Interviewer: What is the target?

Designer: A TetR-like C-terminal domain-containing protein from Catenibacterium, possibly just one domain of it. The site is largely helical, with a hydrophobic stretch flanked by basic residues on one side and glutamates on the other.

Interviewer: The target sequence is: MRLLYKIKKDQVYIMNVFHSLNQEEFQDYLSPMIHGLLKMKIEEETQEISIKESDKEFIARFYSYCIVGLLIDWIKDDMKESPELLSDKMSEIMDGCIHRALKRFEIHQN

The starting nanobody, numbered sequentially along its chain, is: EVQLVESGGGVVQPGGSLRLSCVASRILGPFVVMAWYRQTPGNQRDWLATIASPDLIRYADSVKGRFTVSRDNAKNTVYLQMNSLRPEDTALYYCRDYTYDYWGQGTLVTVSS

Computed backbone of the complex, before any changes:
């Protein structure tokens, strides 16, 4: 899980953007990145299964709302929680959820 | 509205190299996620690589070690360097913007002896 590491690595840049924008503007800045990273993970995990592109997009959007909200709260709290602890909690909650969602939408041939 | 234009396709011998470019019609921010796909006739588009940042890049297993993706934000351009090309790499190659799900028109790569 590289997202939180990437955000922390660029923390000075991200905090400068955060302080120069209102919250809605910052969410609009952050959401495309999260959606794209989810698509990256989904494509990596679906190389050998058949699934509609629209379903991949829906799954990516579904999880992006949760992740964006949590990241905004973390940034508003001045990134006090470590990226590792936050990532571990998110992983425990989401354990296998994306994979199970992808399998439920897999196109089966009879 | 974003327009993506691929270029750099052509005919190359097996074992050769080719560099594809994808120019975007708007400025690519540092966190915009771009991807490369390819398609052969009668098949769906296959994912090849995705770049989110200079140090966050993922490749499909079929192209790892042979293909390299990069971007030049000053030129609004994403590149695909293809090395050790094989006849099965013959395809129409597309770039994709994950933000708005736009696709380019494609650039044809032919690998033949």
């Amino acid at each position: 899980m590289r997202l939180l590491y990437k955000i922390k690595k660029d923390q000075v840049y991200i905090m400068n953007v955060f302080h120069s924008l209102n919250q809605e503007e910052f969410q609009d800045y952050l959401s495309p990145m999260i959606h794209g990273l989810l698509k990256m993970k989904i494509e990596e995990e679906t190389q050998e299964i058949s699934i509609k592109e629209s379903d991949k997009e829906f799954i990516a959007r579904f999880y992006s709302y949760c992740i964006v909200g949590l990241l905004i709260d973390w940034i508003k709290d001045d990134m006090k929680e470590s990226p590792e602890l936050l990532s571990d909690k998110m992983s425990e909650i989401m354990d296998g959820c994306i994979h199970r969602a992808l399998k439920r939408f897999e196109i089966h041939q009879n | 509205e974003v327009q993506l234009v691929e270029s750099g396709g052509g005919v190359v011998q097996p074992g050769g190299s080719l560099r594809l470019s994808c120019v975007a019609s708007r400025i690519l921010g540092p966190f915009v996620v771009m991807a490369w796909y390819r398609q052969t006739p009668g098949n769906q588009r296959d994912w090849l690589a995705t770049i989110a940042s200079p140090d966050l890049i993922r490749y499909a297993d079929s192209v790892k070690g042979r293909f390299t993706v990069s971007r030049d934000n000053a030129k609004n351009t994403v590149y695909l360097q293809m090395n050790s090309l094989r006849p099965e790499d013959t395809a129409l190659y597309y770039c994709r913007d994950y933000t708005y799900d736009y696709w380019g028109q494609g650039t044809l790569v032919t690998v033949s002896s």

How do they meet?

Designer: The binder's CDR1 lies against the target's Y13, I14, Y29 and M33. CDR2 covers target L37 and M40 and reaches K9, while CDR3 and the framework meet the glutamates. All structures and binding effects here are computed, not measured.

Interviewer: Suppose the first trial's mutations, F31L/T99V, are present. Is this a poorer binder?

Designer: No, it is predicted to be about as good. In CDR1, leucine keeps target Y29 and M33 but loses K6, Y13 and I14. In CDR3, valine touches target P32 as threonine does. Binder D55 also loses its salt bridge to target K9, and the contacts don't explain why these losses cost so little. The start remains the working design.

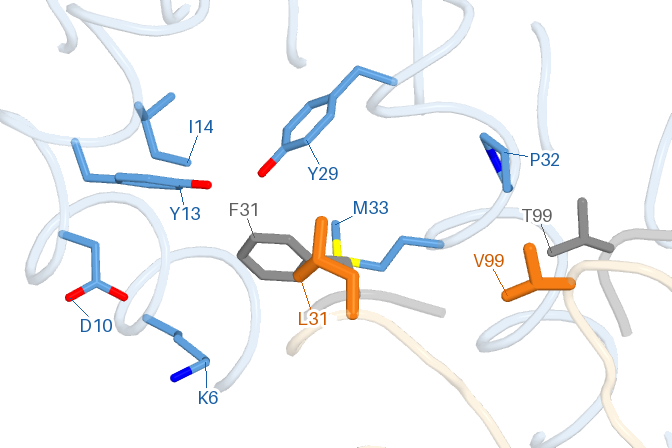
F31L/T99V near target Y29, P32 and M33, with old side chains gray, new ones orange and target residues blue. In every panel, a dashed line is a polar contact in that particular model; the description keeps to bonds found in a majority of the models.

Interviewer: Would P30A/D55E count as affinity-maturing?

Designer: No, predicted affinity stays flat, so neither is kept. Alanine gives up CDR1's packing on target Y13. In CDR2, glutamate only grazes target K9, though it preserves the negative charge beside that lysine.

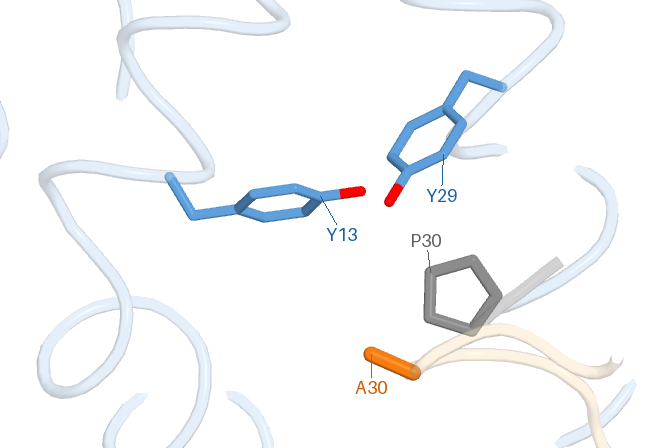
P30A with target Y13 and Y29.

Interviewer: Should I prioritize S53N/L56K, both in CDR2?

Designer: No, predicted binding falls sharply, and the binder finds no reliable placement. S53 rests on target K6, and L56 on target R2, L37 and M40. Lysine plausibly suits neither those greasy side chains nor the arginine, but asparagine may contribute too.

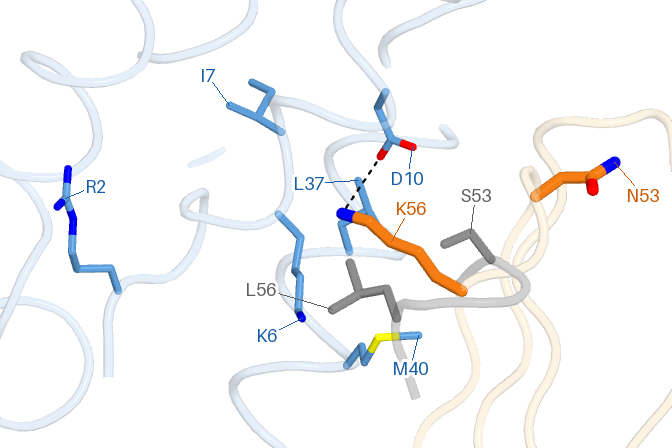
S53N/L56K near target R2, K6, L37 and M40.

Interviewer: Is D55Q/R58I predicted to bind more weakly than the working design, or more strongly?

Designer: Much more weakly, most likely, and the modelled position is uncertain. Glutamine removes the charge paired with target K9. Isoleucine replaces a CDR2 arginine that lies on target M40, close to the like-charged R2. Either mutation could be responsible.

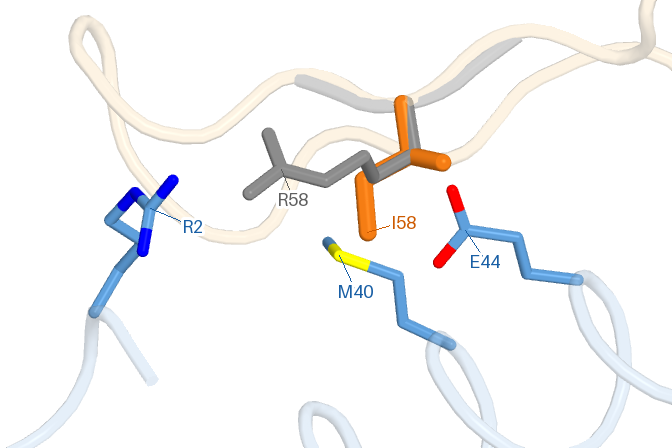
R58I laid onto the earlier design's pose, with target R2, M40 and E44.

Interviewer: Does G29N/P30Y, in CDR1, make it a weaker binder?

Designer: No, a stronger one by prediction, and it becomes the working design. Proline touches only target Y13. Tyrosine packs against K6, D10, Y13, I14 and M33 and hydrogen-bonds to K6, including its backbone. Binder F31 trades target K6 and Y13 for V17, and binder V33 gains M33 and L37. A ring with a polar tip seems well suited to this mixed surface. N29 merely brushes target Y29, though its share isn't isolated.

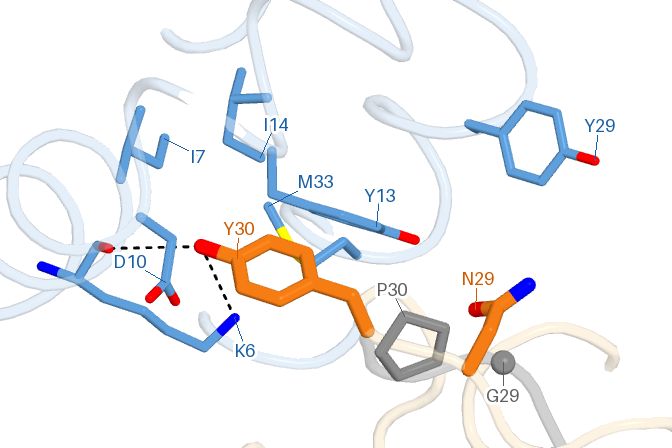
G29N/P30Y near target K6, D10, Y13, I14, Y29 and M33.

Interviewer: Is complex formation favored or disfavored by Y30M/F31Y?

Designer: Disfavored, in the prediction. Methionine holds none of Y30's contacts steadily. Y31 keeps target M33 but loses I14, V17 and Y29, perhaps because a hydroxyl fits that nonpolar patch poorly. The binder's salt bridge to target K9 also goes.

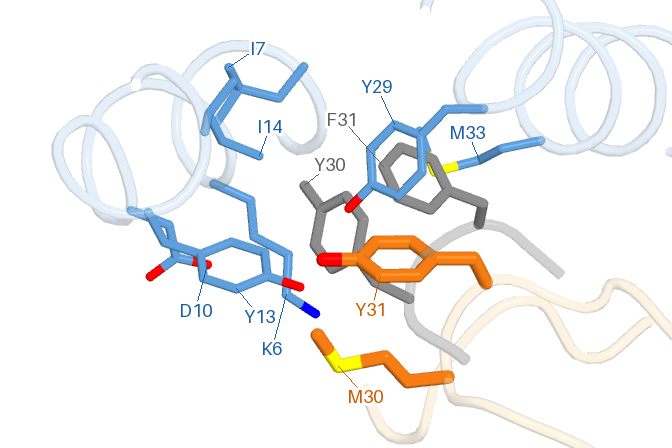
Y30M/F31Y near target K6, Y13, I14, Y29 and M33.

Interviewer: Suppose we have S53P/D55S. Is that a poorer binder?

Designer: Yes, predicted to be far poorer, with no dependable docking. Proline could distort CDR2 where serine meets target K6, and S55 cannot form a salt bridge with target K9.

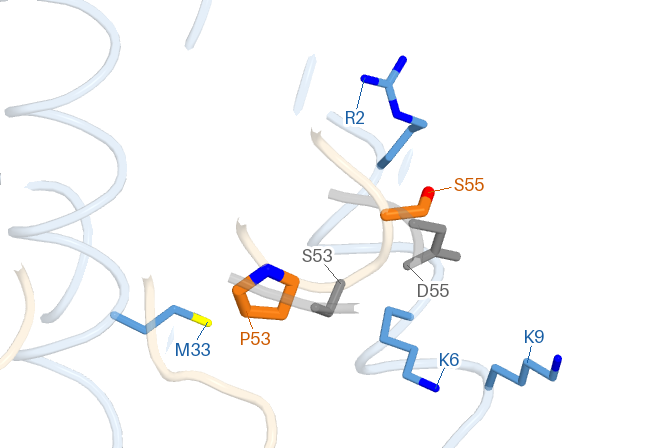
S53P/D55S near target K6 and K9.

Interviewer: Would F31L/L56N mature affinity?

Designer: No, it erodes predicted affinity severely. L31 retains only target M33, and N56 retains M40 while losing R2 and L37. Binder Y30 also loses target D10, Y13 and its hydrogen bond to the K6 backbone. Smaller or more polar side chains probably leave the hydrophobic stretch poorly covered.

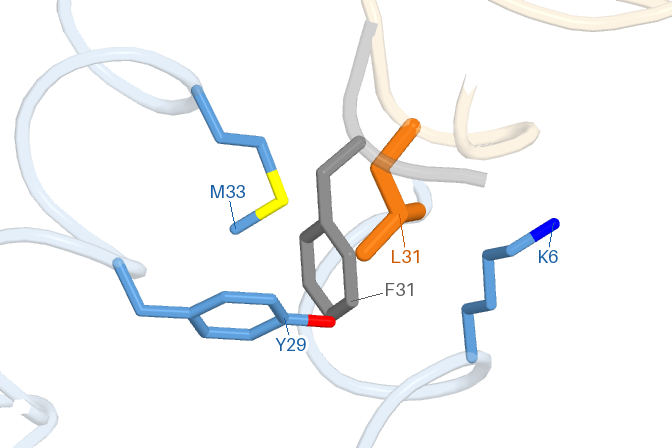
F31L with the old binder laid onto the new pose, beside target K6, Y29 and M33.

Interviewer: Should I prioritize F31L/Y98L?

Designer: No, expected binding falls. L31 again keeps only target M33, and in CDR3, L98 holds K39 but loses G36. Binder Y30 slips off target I14 and M33. F31L is tolerated in the first trial, so either Y98L carries the cost or phenylalanine matters more beside Y30.

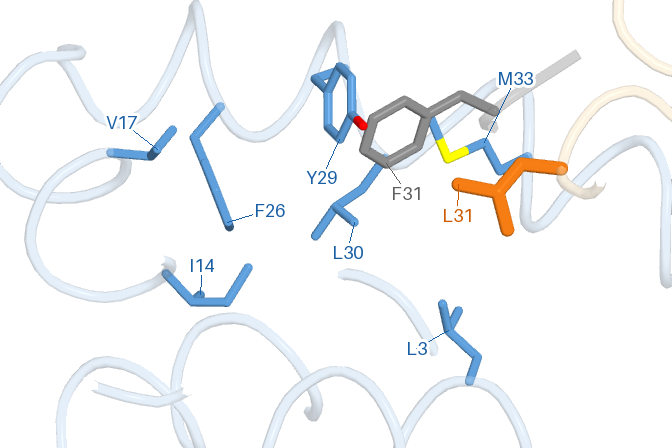
F31L with target I14, V17, Y29 and M33.

Interviewer: Is Y30F/T50I expected to bind more weakly or more strongly?

Designer: Far more weakly, the prediction says, with no trustworthy binding geometry. Phenylalanine lacks the hydroxyl available for hydrogen bonding near target K6. Isoleucine adds bulk where CDR2's threonine already touches target M40. I can't separate the two effects.

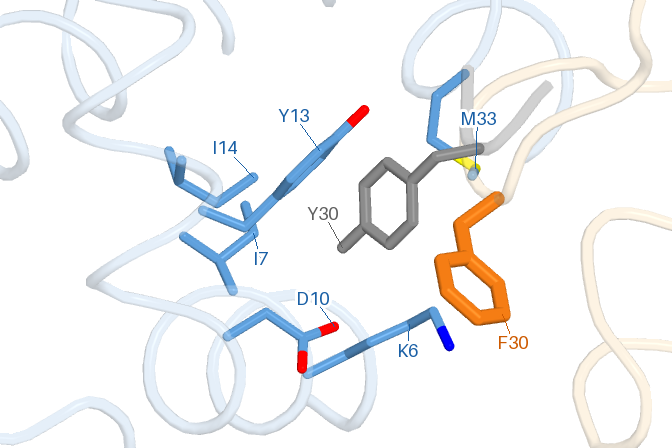
Y30F with target K6, D10, Y13, I14 and M33.

Interviewer: Does T50M/R96H weaken binding?

Designer: Yes, greatly, as modelled, and the complex is poorly defined. R96 in CDR3 forms salt bridges with target E43, E53 and E57, which a short, mostly neutral histidine is unlikely to replace. Methionine may also crowd target M40.

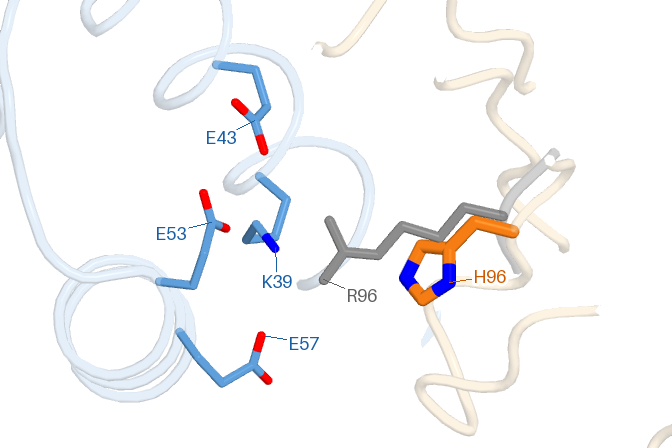
R96H with target K39, E43, E53 and E57.

Interviewer: Does V33L/D55A favor or disfavor the complex?

Designer: It is predicted to disfavor it strongly, leaving no clear pose. CDR1's V33 fits against target M33, G36 and L37, where leucine may be too large. Alanine removes the charge facing target K9.

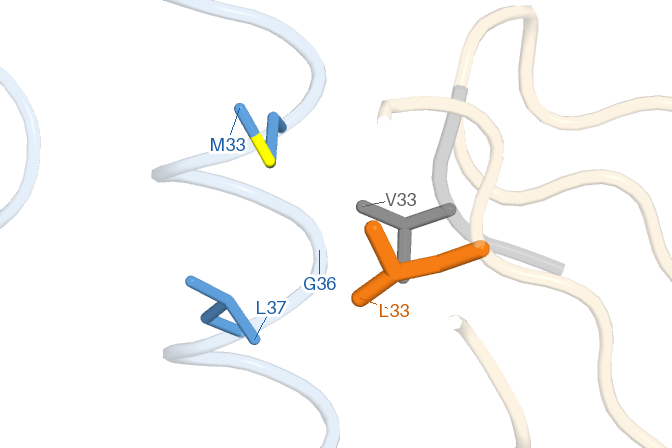
V33L with target M33, G36 and L37.

Interviewer: Suppose Y30P/D55S is present. A poorer binder?

Designer: Yes, much poorer by prediction, and its placement is unresolved. Restoring proline removes the ring and hydroxyl that engage target K6 and its neighbors, while serine forfeits the charge pair with target K9.

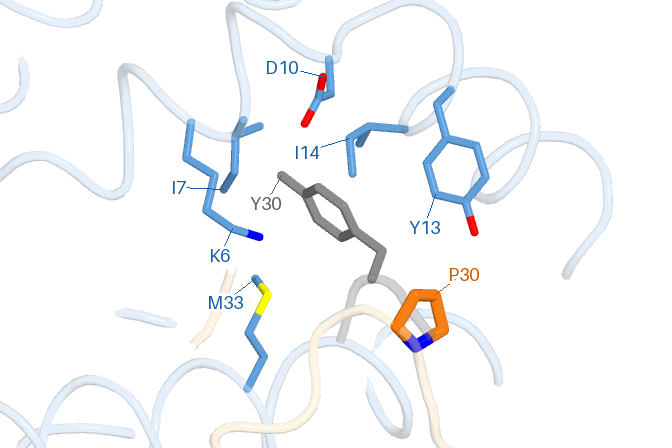
Y30P laid onto the earlier design's pose, with target K6, D10, Y13 and I14.

Interviewer: Is V33Y/R96K affinity-maturing?

Designer: No, computed affinity drops steeply, and no convincing pose emerges. Tyrosine may not fit against the helix at target G36. Lysine keeps the positive charge but lacks arginine's broad head for bridging the target's glutamates. Either could explain it.

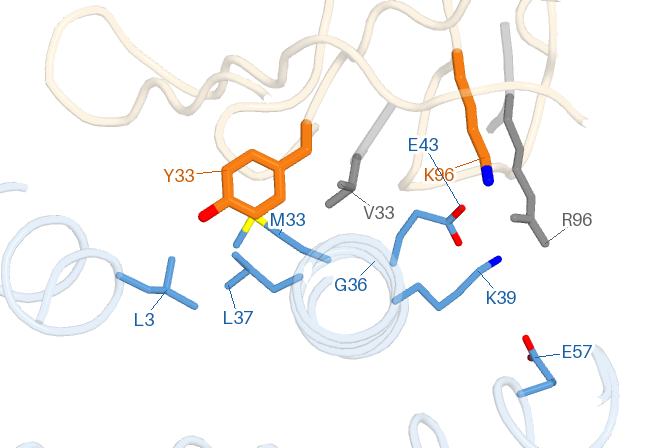
V33Y/R96K near target M33, G36, L37, E43 and E57.

Interviewer: Should I prioritize D55G/L56I?

Designer: No, predicted binding falls a long way. Glycine loses target K9 and scarcely reaches K6. Isoleucine moves from target R2, L37 and M40 to L3 and K6, and binder V33 loses L37 too. CDR2 appears to shift off the hydrophobic stretch.

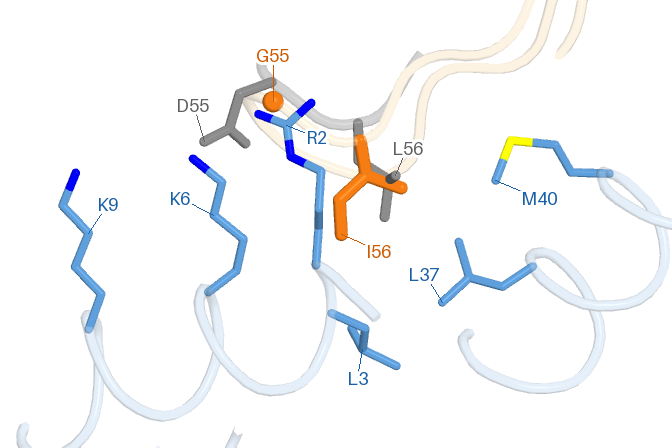
D55G/L56I near target L3, K6, K9, L37 and M40.

Interviewer: Is R58A/T99N predicted to bind more weakly or more strongly?

Designer: More strongly, as modelled, so this is now the working design. Alanine keeps arginine's packing on target M40 and E44 without placing a positive charge near R2. N99 touches target P32 just as threonine does. Relief of repulsion is a plausible reason, though neither mutation appears alone. R58I removes that charge too, so its poor showing may reflect its branched shape or the accompanying D55Q.

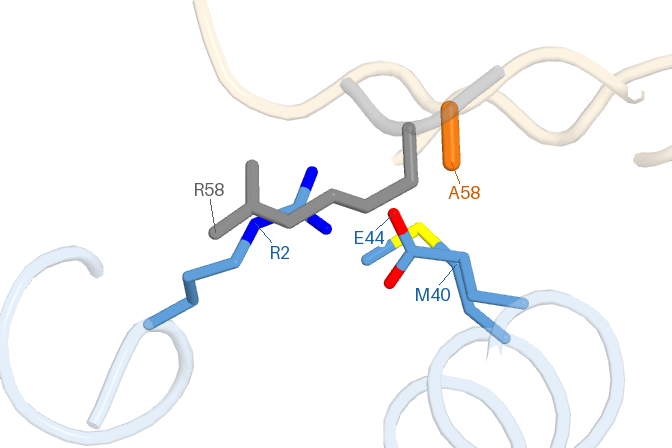
R58A with target R2, M40 and E44.

Interviewer: Does S53D/Y98L make it a weaker binder?

Designer: Yes, it is predicted to be weaker. Aspartate turns a glancing contact with target K6 into a salt bridge, and L98 keeps G36 and K39 while adding a backbone hydrogen bond to H35. But binder Y30 loses target Y13, I14 and M33. The new polar contacts apparently don't repay that lost packing.

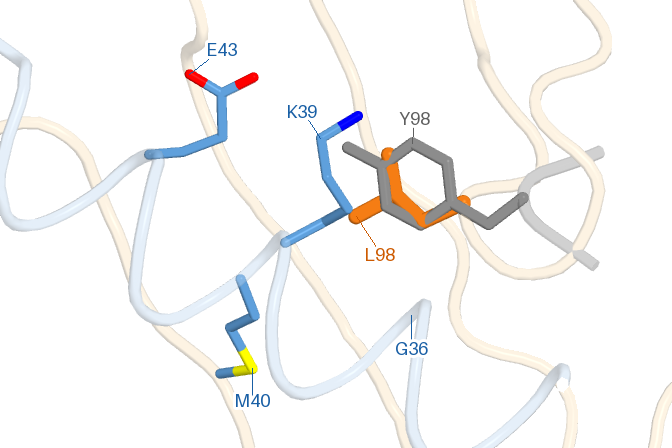
Y98L with target G36, K39, M40 and E43.

Interviewer: Is complex formation favored or disfavored by F31N/P54E?

Designer: Disfavored, as computed. Small, polar asparagine keeps target M33 but loses I14, V17 and Y29, and binder L56 loses L37. Position 54 in CDR2 has no steady contact before or after, so suspicion falls mainly on F31N.

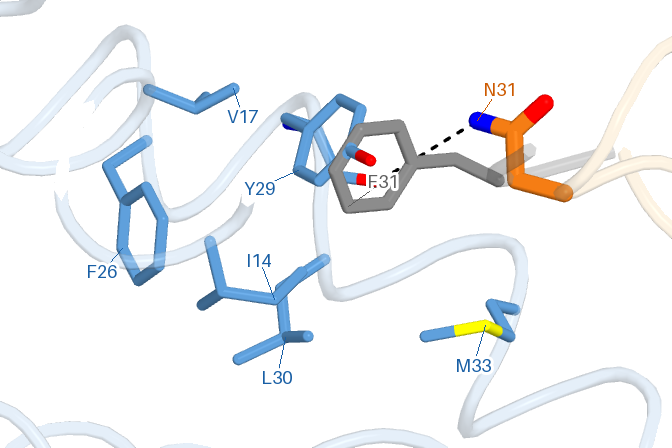
F31N with target I14, V17, Y29 and M33.

Interviewer: Which design is best overall?

Designer: The one carrying G29N/P30Y/R58A/T99N. It is predicted to bind far better than the start, with moderate confidence in its interface.

Its sequence is: EVQLVESGGGVVQPGGSLRLSCVASRILNYFVVMAWYRQTPGNQRDWLATIASPDLIAYADSVKGRFTVSRDNAKNTVYLQMNSLRPEDTALYYCRDYNYDYWGQGTLVTVSS

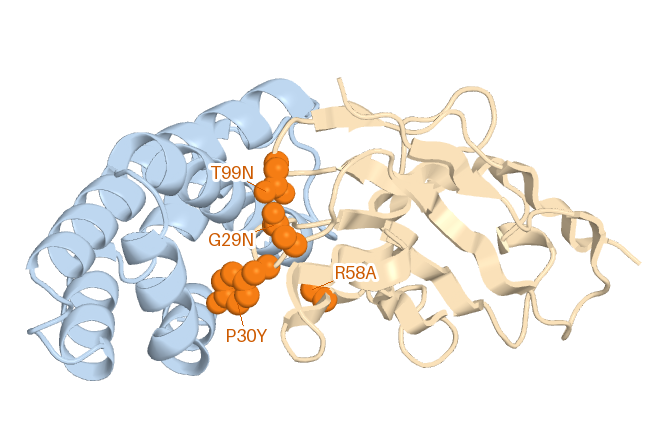
The whole final complex, with the target pale blue, the binder pale orange and side chains that differ from the start as orange spheres.

Interviewer: What does this target want from a binder?

Designer: The predictions favor an aromatic pair in CDR1: tyrosine at 30, packing and hydrogen-bonding around target K6 and D10, and phenylalanine at 31 on I14, V17, Y29 and M33. Over target G36, L37 and M40, they favor compact V33 and T50, leucine at 56 and a small, uncharged residue at 58. They also favor an acid at 55 facing target K9, arginine at 96 facing E53 and E57, and tyrosine at 98 on G36 and K39. Framework Y37, W47 and D61 meet the target around E43 and Q47, but are never varied.

Since the mutations come in pairs, these preferences are inferences. They argue against extra bulk at 33 or 50, polar residues at 31 or 56, removing the charge at 55, and gaining a polar contact at the expense of Y30's packing.